# Designing a minibinder against TsaE

The target is the tRNA threonylcarbamoyladenosine biosynthesis protein TsaE, from the Terrabacteria group.

Target sequence: MDGAGGRRADRRRGAGRGRGGGRPHHARAAGRRGEPLTIRTHNEAETLRVGRVLGSRLRTGDLVALTGELGTGKTVLARGIAAGAGAGGYMASPTFTLVREYSGPVPIYHVDLFRLDPSEAADLGLEEVLERGITVIEWAEKAPFLLRPPMLRVTMLFADGPDERVLHLEAAGEGPAAAVTALAVVGVETD

Starting binder sequence: SRKRRVVRLINEFSKKMRGVDVDKYADEIFEAFLDYLRSNGVDSEGVEKEKFNYLFSIAMVVNR

A model of the two together, with the target as the first chain:
């Protein structure tokens, strides 16, 4: 139940545009939400496996927003997510490394906003990519205008061990929620 | 601003470059872009090749 403050478009009842059936009926604006999940990974291989589980449930239009300090493993997780979503070979031009497009049953875009000015992203029309496939964005907080449901937000933190990480996951929308649920059920191997 | 206009022209230029092997012709593409800026009345001074290549590659993905 959410709803975008749930009130525009209005929800519906009759034959209207039903996208806001929300709440409340009512709670339809952003679609399904998963319960927040916190997990720990103990090494890079586990972080990669988490990504694969998450990616296996994502679908066209889904966004993954990755935040966390430099070195927490956002890129490793993003590669796992791409693999789980069916990514084949790397298709992006070798002349740039900040937007990678992967072949597969659904286009997968891996975007790193670390060196991109938000106005440049807007002027290039980067948001149009979001409709075409699955998009994974590192440093997502730099361009909040790109962040909209259906969305999986992952916050990555250092933990006690040097290779350990804590991941906080929040989902809005069917694919992201299914991804978090799958992760909660499967877990991270090697416990 | 001039910076934003340059970025918008990168976007438009990328649409003209669909299908071109951007790795094989990277130097030629950059020089063609500088000519494109001038033909649109935009000063090409100070436009760095590395920054162009970066933004252009994004635009090529967007406008594919």
């Amino acid at each position: 139940m959410d709803g975008a403050g749930g009130r525009r478009a209005d929800r519906r009842r009759g034959a209207g545009r039903g996208r806001g059936g929300g709440r409340p009926h009512h709670a339809r604006a952003a679609g399904r939400r998963g319960e927040p999940l916190t997990i720990r990974t103990h090494n890079e291989a586990e972080t990669l496996r988490v990504g694969r589980v998450l990616g296996s449930r994502l679908r066209t239009g889904d966004l993954v927003a990755l935040t966390g300090e430099l070195g927490t493993g956002k890129t490793v997780l993003a590669r796992g997510i791409a693999a789980g979503a069916g990514a084949g070979g790397y298709m992006a031009s070798p002349t740039f490394t900040l937007v990678r497009e992967y072949s597969g049953p659904v286009p997968i875009y891996h975007v790193d906003l670390f060196r991109l000015d938000p106005s440049e992203a807007a002027d290039l029309g980067l948001e149009e990519v979001l409709e075409r496939g699955i998009t994974v964005i590192e440093w997502a907080e730099k361009a909040p205008f790109l962040l909209r449901p259906p969305m999986l937000r992952v916050t990555m933190l250092f933990a006690d061990g040097p290779d350990e990480r804590v991941l906080h996951l929040e989902a809005a929308g069917e694919g992201p929620a299914a991804a978090v649920t799958a992760l909660a059920v499967v877990g991270v191997e090697t416990d | 601003s001039r910076k934003r206009r340059v970025v918008r022209l990168i976007n438009e230029f990328s649409k003209k470059m669909r299908g071109v092997d951007v790795d094989k012709y990277a130097d030629e593409i950059f020089e063609a872009f500088l000519d494109y800026l001038r033909s649109n009345g935009v000063d090409s001074e100070g436009v760095e090749k590395e920054k162009f290549n970066y933004l252009f590659s994004i635009a090529m993905v967007v406008n594919r």

All structures and outcomes here are computed, and none has been measured in an experiment.

## Binder helix 3 and the nearby loop

The first variant changes V to M at position 61, in binder helix 3. V61 rests against target V99 and Y109, and its backbone hydrogen-bonds to target R132. The prediction is about level with the starting design. Methionine keeps these contacts and reaches target V111 and V129, but the extra reach brings no clear benefit. The starting design remains the current lead.

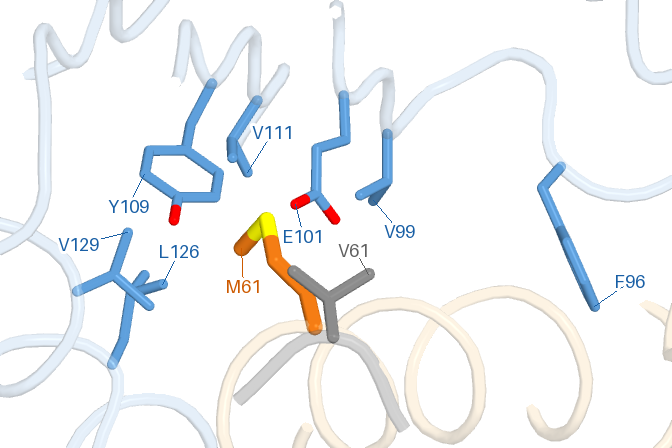
V to M at position 61 near target V99, Y109, V111 and V129, with the old side chain gray, the new one orange and target residues blue. Dashes in these pictures mark polar contacts in a single prediction; the discussion ignores those that don't recur across predictions.

Earlier in helix 3, K51 forms a salt bridge with target E120. With K to R at position 51, the binder is predicted to bind far better, and this becomes the current lead. Arginine keeps the bridge and adds a hydrogen bond to the backbone of target R115, while binder R8 gains a salt bridge with target D123. The broad guanidinium group can serve several partners at once, which probably outweighs its closeness to the positive charge of R115.

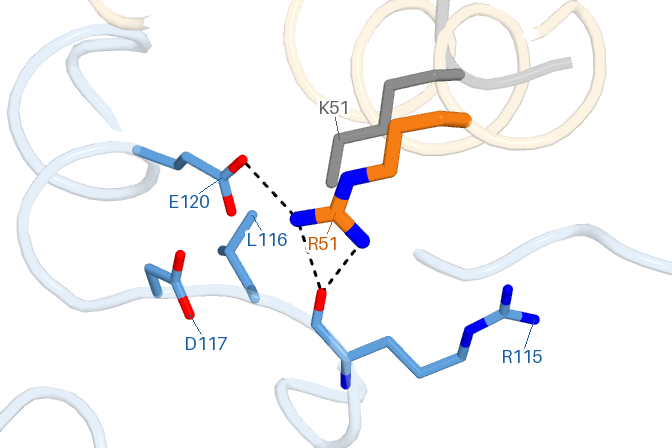
K to R at position 51, with target R115 and E120.

Binder I58 sits against a hydrophobic patch formed by target V99, L116 and L124. Changing I to F at position 58 puts the variant far behind in the prediction. The ring additionally touches target L98, V111 and L126, but binder Y54 loses contact with target L116, and binder V62 with target L126. Phenylalanine may be too bulky to let the helix settle, so it is not kept.

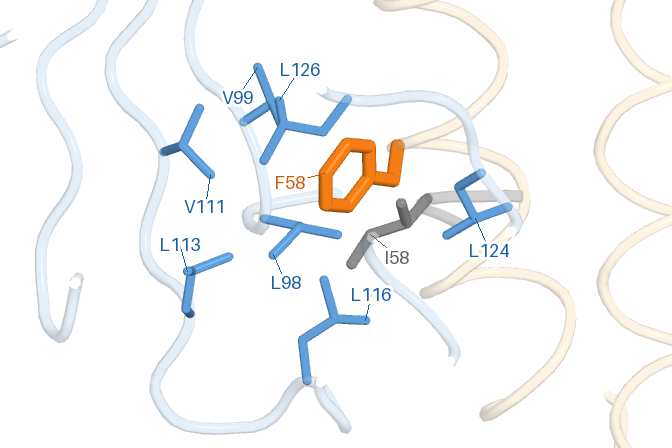
I to F at position 58, among target L98, V99, V111, L116, L124 and L126.

The next variant combines V to P at position 22 with Y to D at position 54. V22, in a binder loop, has no steady target contact. Y54 lies against target L98, R115 and L116 and hydrogen-bonds to the backbone of target D112. The pair comes out ahead in the prediction, and both are carried forward. P22 touches target F96, while D54 keeps the L98 contact and forms a salt bridge with R115. Charge pairing and a stiffer loop could each help, but this variant cannot separate them.

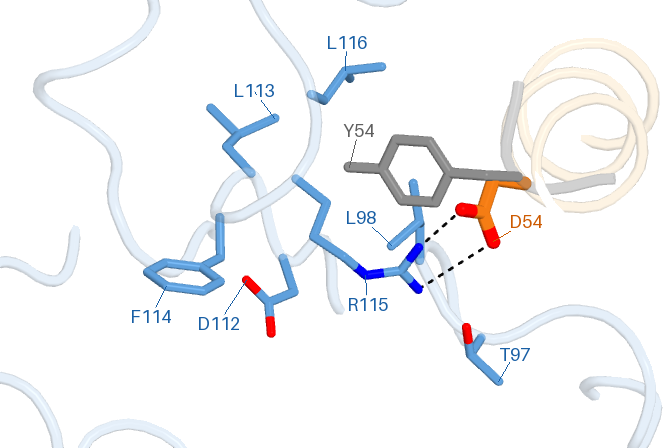
Y to D at position 54, with target L98, D112, R115 and L116.

V to M at position 61 is now tried on the current lead, where the valine still contacts target V99, Y109 and R132. This time the variant is predicted to bind worse. Methionine extends to target E101 and V111, but the backbone hydrogen bond to R132 disappears, as does the bridge from binder R8 to target D123. The longer side chain may shift the binder in this setting, showing that a mutation's effect can depend on its surroundings. V61 stays.

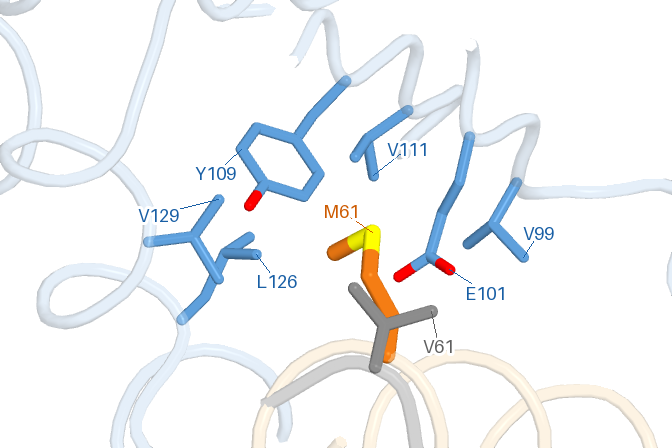
V to M at position 61, beside target V99, E101, Y109 and V111.

S57, in helix 3, touches target F96. The mutation S to F at position 57 comes out ahead in the prediction and joins the current lead. The new ring lies against both T95 and F96 of the target, although binder D23 loses a hydrogen bond to the T95 backbone. An aromatic side chain probably covers this target loop better than a small polar one.

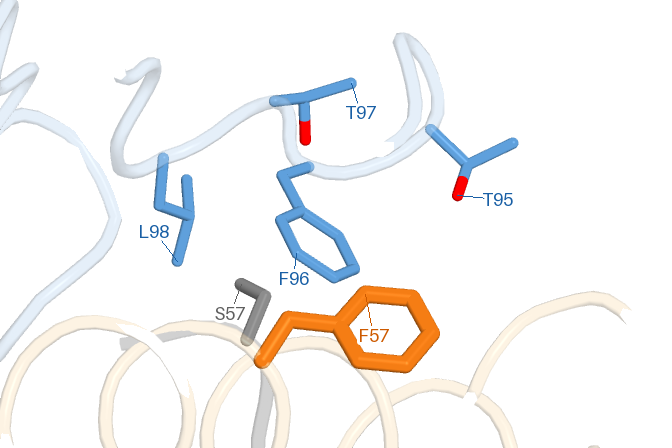
S to F at position 57, next to target T95 and F96.

Two neighbors then change together: F to Q at position 57 and I to L at position 58. F57 covers target T95 and F96, and I58 contacts target L98, V99, L116 and L124. Predicted binding is far worse, so neither is kept. Q57 loses T95, and L58 loses L98. The missing ring, leucine's different branching or both could be responsible.

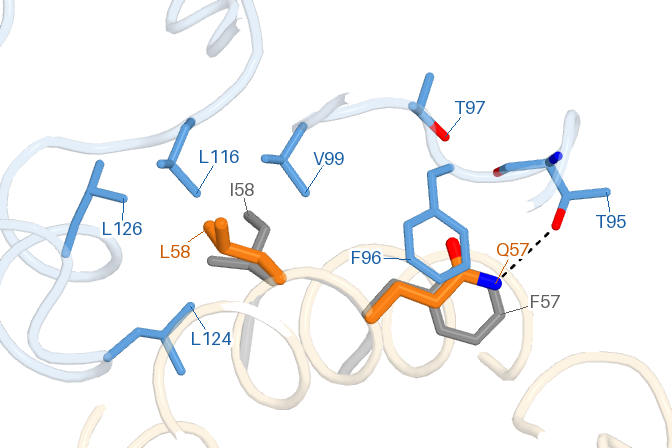
F to Q at position 57 and I to L at position 58, with target T95, F96, V99, L116 and L124.

## Helices 1 and 3 around target L124

In binder helix 1, N11 leans on target L124. Changing N to Q at position 11 leaves the prediction essentially unchanged. Glutamine keeps the contact and adds a hydrogen bond to the L124 backbone. Such a bond may do little more than replace one with water, and the current lead retains N11.

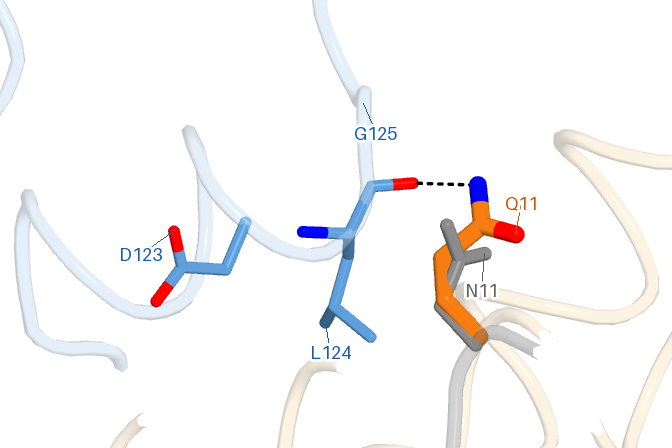
N to Q at position 11, near target D123, L124 and G125.

A59, in helix 3, only grazes target L124. With A to M at position 59, the variant falls far behind in the prediction. No reliable bound arrangement emerges, so there are no new contacts to interpret. Methionine may crowd the interface or the binder's own core, and alanine stays.

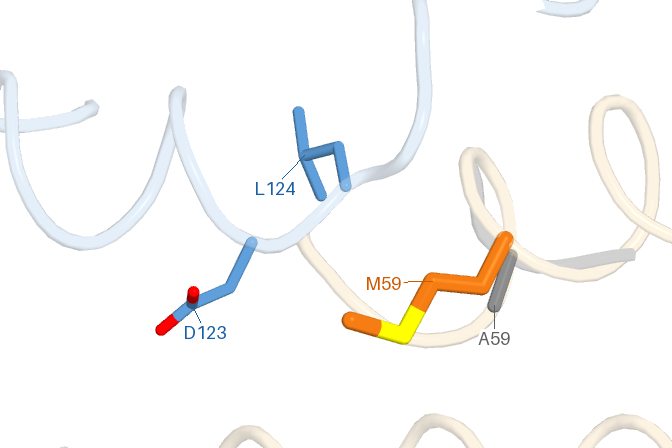
A to M at position 59, with target D123 and L124.

The next variant pairs V to S at position 7 with P to G at position 22. V7, in helix 1, nestles against target E120, D123 and L124, while P22 now only brushes target F96. The combination is predicted to bind worse and is dropped. S7 retains only D123, and G22 still just skims F96. Lost nonpolar packing or a more flexible loop could explain the result.

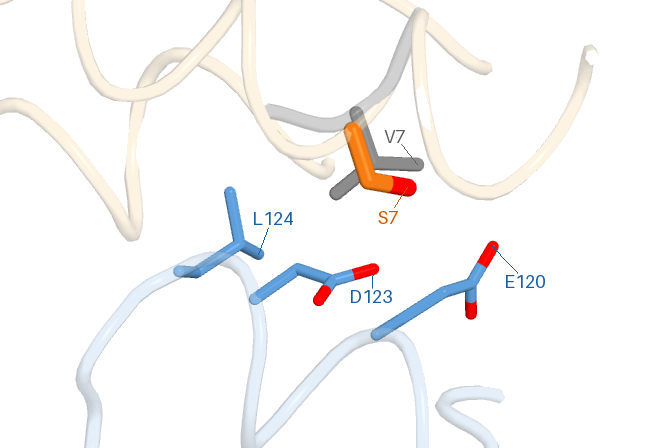
V to S at position 7, with target E120, D123 and L124.

Near opposite ends of the binder, R to I at position 4 is combined with R to K at position 64. R4 touches target S119 and forms a salt bridge with target D123, and R64 pairs with target E101. This variant comes out far behind in the prediction, and both arginines stay. K64 preserves its bridge, whereas I4 hardly reaches D123, and binder V7, R8 and N11 also lose contacts. That points toward a loosened helix 1, though neither mutation is tested alone.

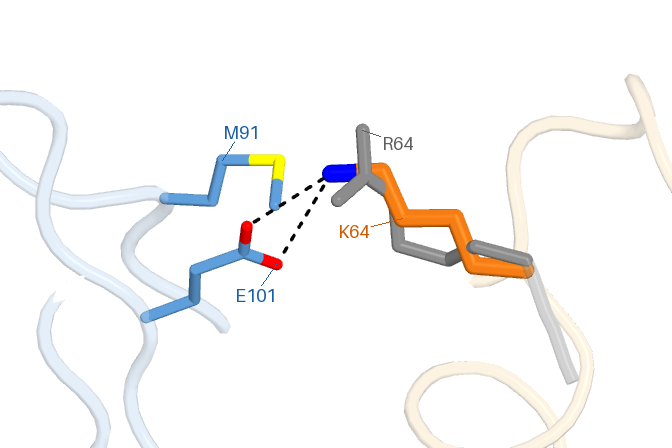
R to K at position 64, with target M91 and E101.

Binder V7, lodged against target E120, D123 and L124, next changes on its own: V to Y at position 7. The variant is predicted to bind far worse and is set aside. The model cannot place it on the target with confidence. A plausible reading is that tyrosine is too large for the space valine fills.

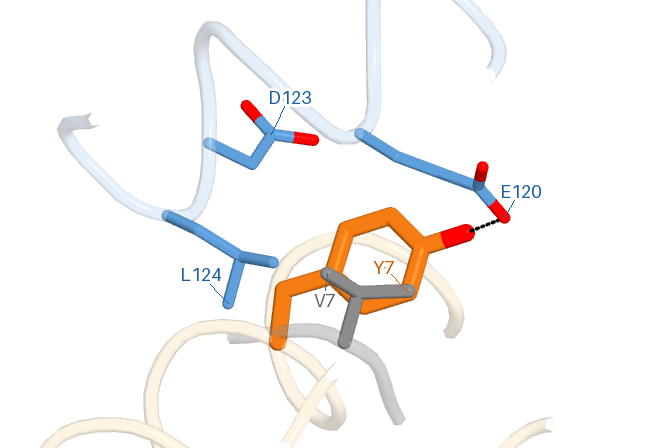
V to Y at position 7, beside target E120, D123 and L124.

At the end of helix 3, V62 contacts target G125, L126 and E128, and its backbone hydrogen-bonds to target R132. Changing V to S at position 62 leaves the variant far behind in the prediction. Serine keeps the R132 bond and adds hydrogen bonds to the backbone of target L124 and G125, but loses L126 and E128. The polar contacts apparently cannot repay the lost packing, so V62 is retained.

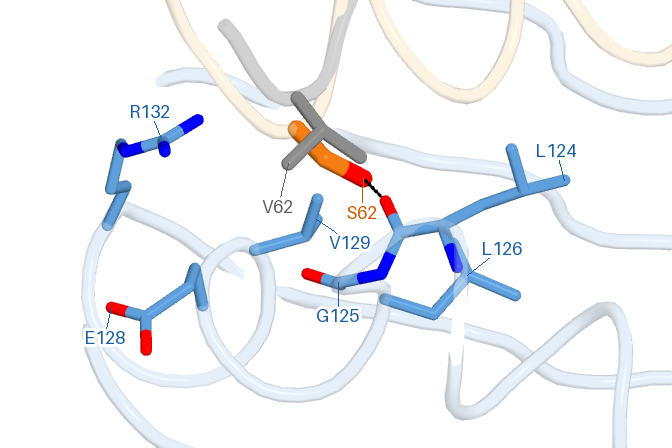
V to S at position 62, with target L124, G125, L126, E128 and R132.

I10, in helix 1, makes only glancing contact with target L124. For I to F at position 10, predicted binding is far worse, and isoleucine stays. The variant has no dependable placement, so contacts cannot explain the result. The ring may disturb how the binder's helices fit together, since light contact with the target need not mean spare room.

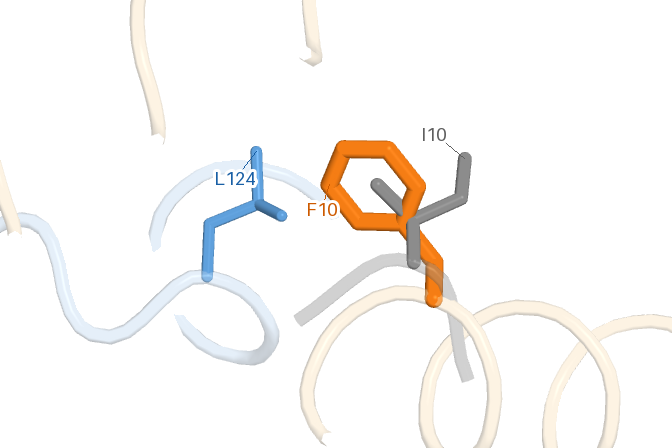
I to F at position 10, overlaid on the current lead's pose near target L124.

## The middle of binder helix 3

Binder D54 touches target L98 and forms a salt bridge with target R115. The mutation D to N at position 54 comes out far behind in the prediction and is not kept. Asparagine still touches L98 and now hydrogen-bonds to target T97, but the bridge is gone. Because the side chains are so similar in shape, the negative charge probably matters here, perhaps also by offsetting the closeness of binder R51 to target R115.

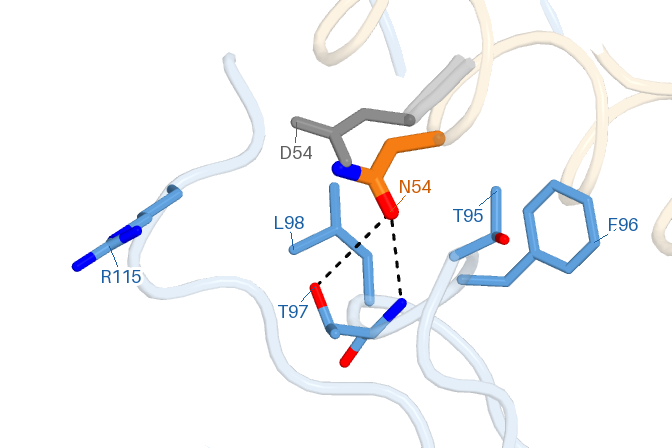
D to N at position 54, with target T97, L98 and R115.

One helical turn along, binder I58 contacts target L98, V99, L116 and L124. With I to V at position 58, the variant is predicted to bind better and becomes the current lead. Valine gives up L116 and keeps the rest, so added contact does not explain the gain. Together with the phenylalanine result, this suggests a tight site where a smaller branched side chain lets the helix seat more comfortably.

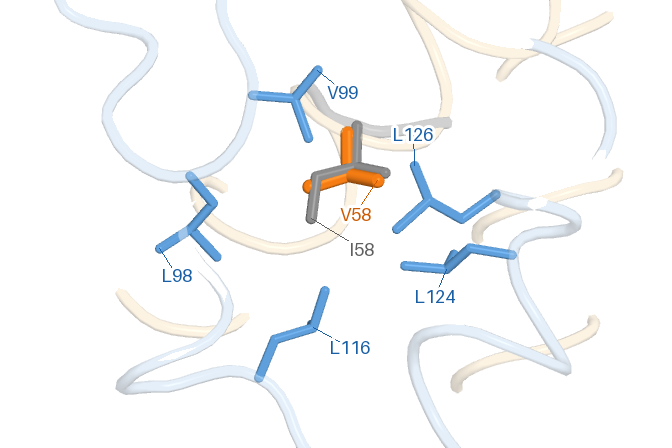
I to V at position 58, among target L98, V99, L116 and L124.

Binder L55 lies against target E120 and L124. Changing L to K at position 55 puts the variant far behind in the prediction, and leucine is retained. No convincing complex is obtained. Although E120 offers an opposite charge, lysine would probably bury its own charge beside L124 and give up leucine's hydrophobic fit.

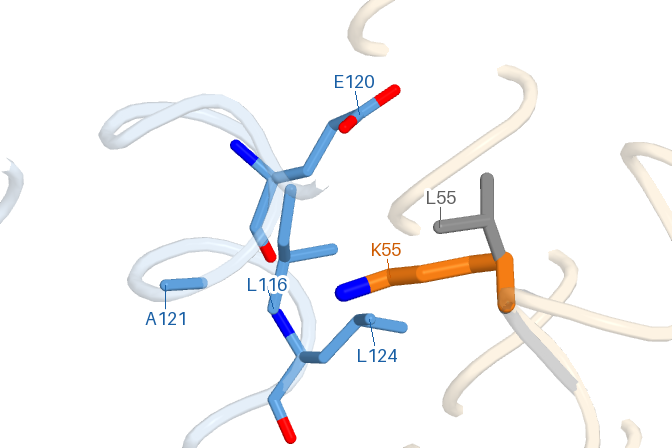
L to K at position 55, overlaid on the current lead's pose near target L116, E120 and L124.

## What TsaE wants from a binder

The best design overall carries P22, R51, D54, F57 and V58 as its mutations, and is predicted to bind far better than the starting design.

Final binder sequence: SRKRRVVRLINEFSKKMRGVDPDKYADEIFEAFLDYLRSNGVDSEGVEKERFNDLFFVAMVVNR

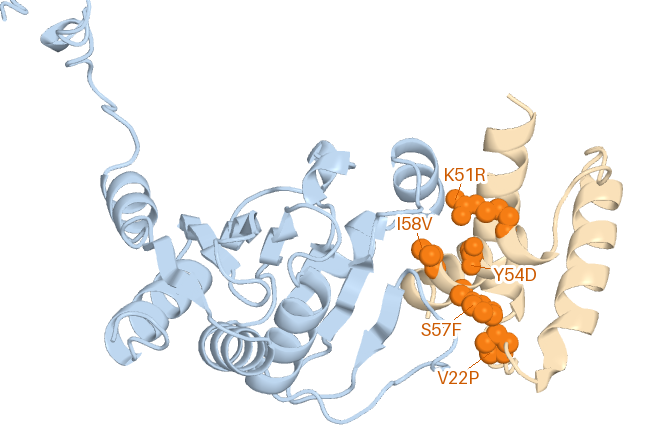
The whole final complex, with the target pale blue, the binder pale orange and side chains that differ from the start as orange spheres.

The predictions favor a compact hydrophobic face on binder helix 3. L55, V58, V61 and V62 cover the target surface around L98, V99, Y109, L124 and L126, with binder V7 joining from helix 1. An aromatic ring suits position 57, against target F96. Binder P22 also meets F96, though its contribution is never isolated.

Around this face, the predictions favor matched charges: arginine at binder position 51 for target E120, and aspartate at 54 for target R115. The final model also pairs binder R4 and R8 with target D123, and binder R64 with target E101.

The predictions disfavor bulkier side chains at binder positions 7, 10, 58 and 59, methionine at 61, lysine at 55, serine at 62 and loss of the charge at 54. Extra contacts alone are a poor guide: this target appears to prefer snug nonpolar packing bordered by well-placed salt bridges.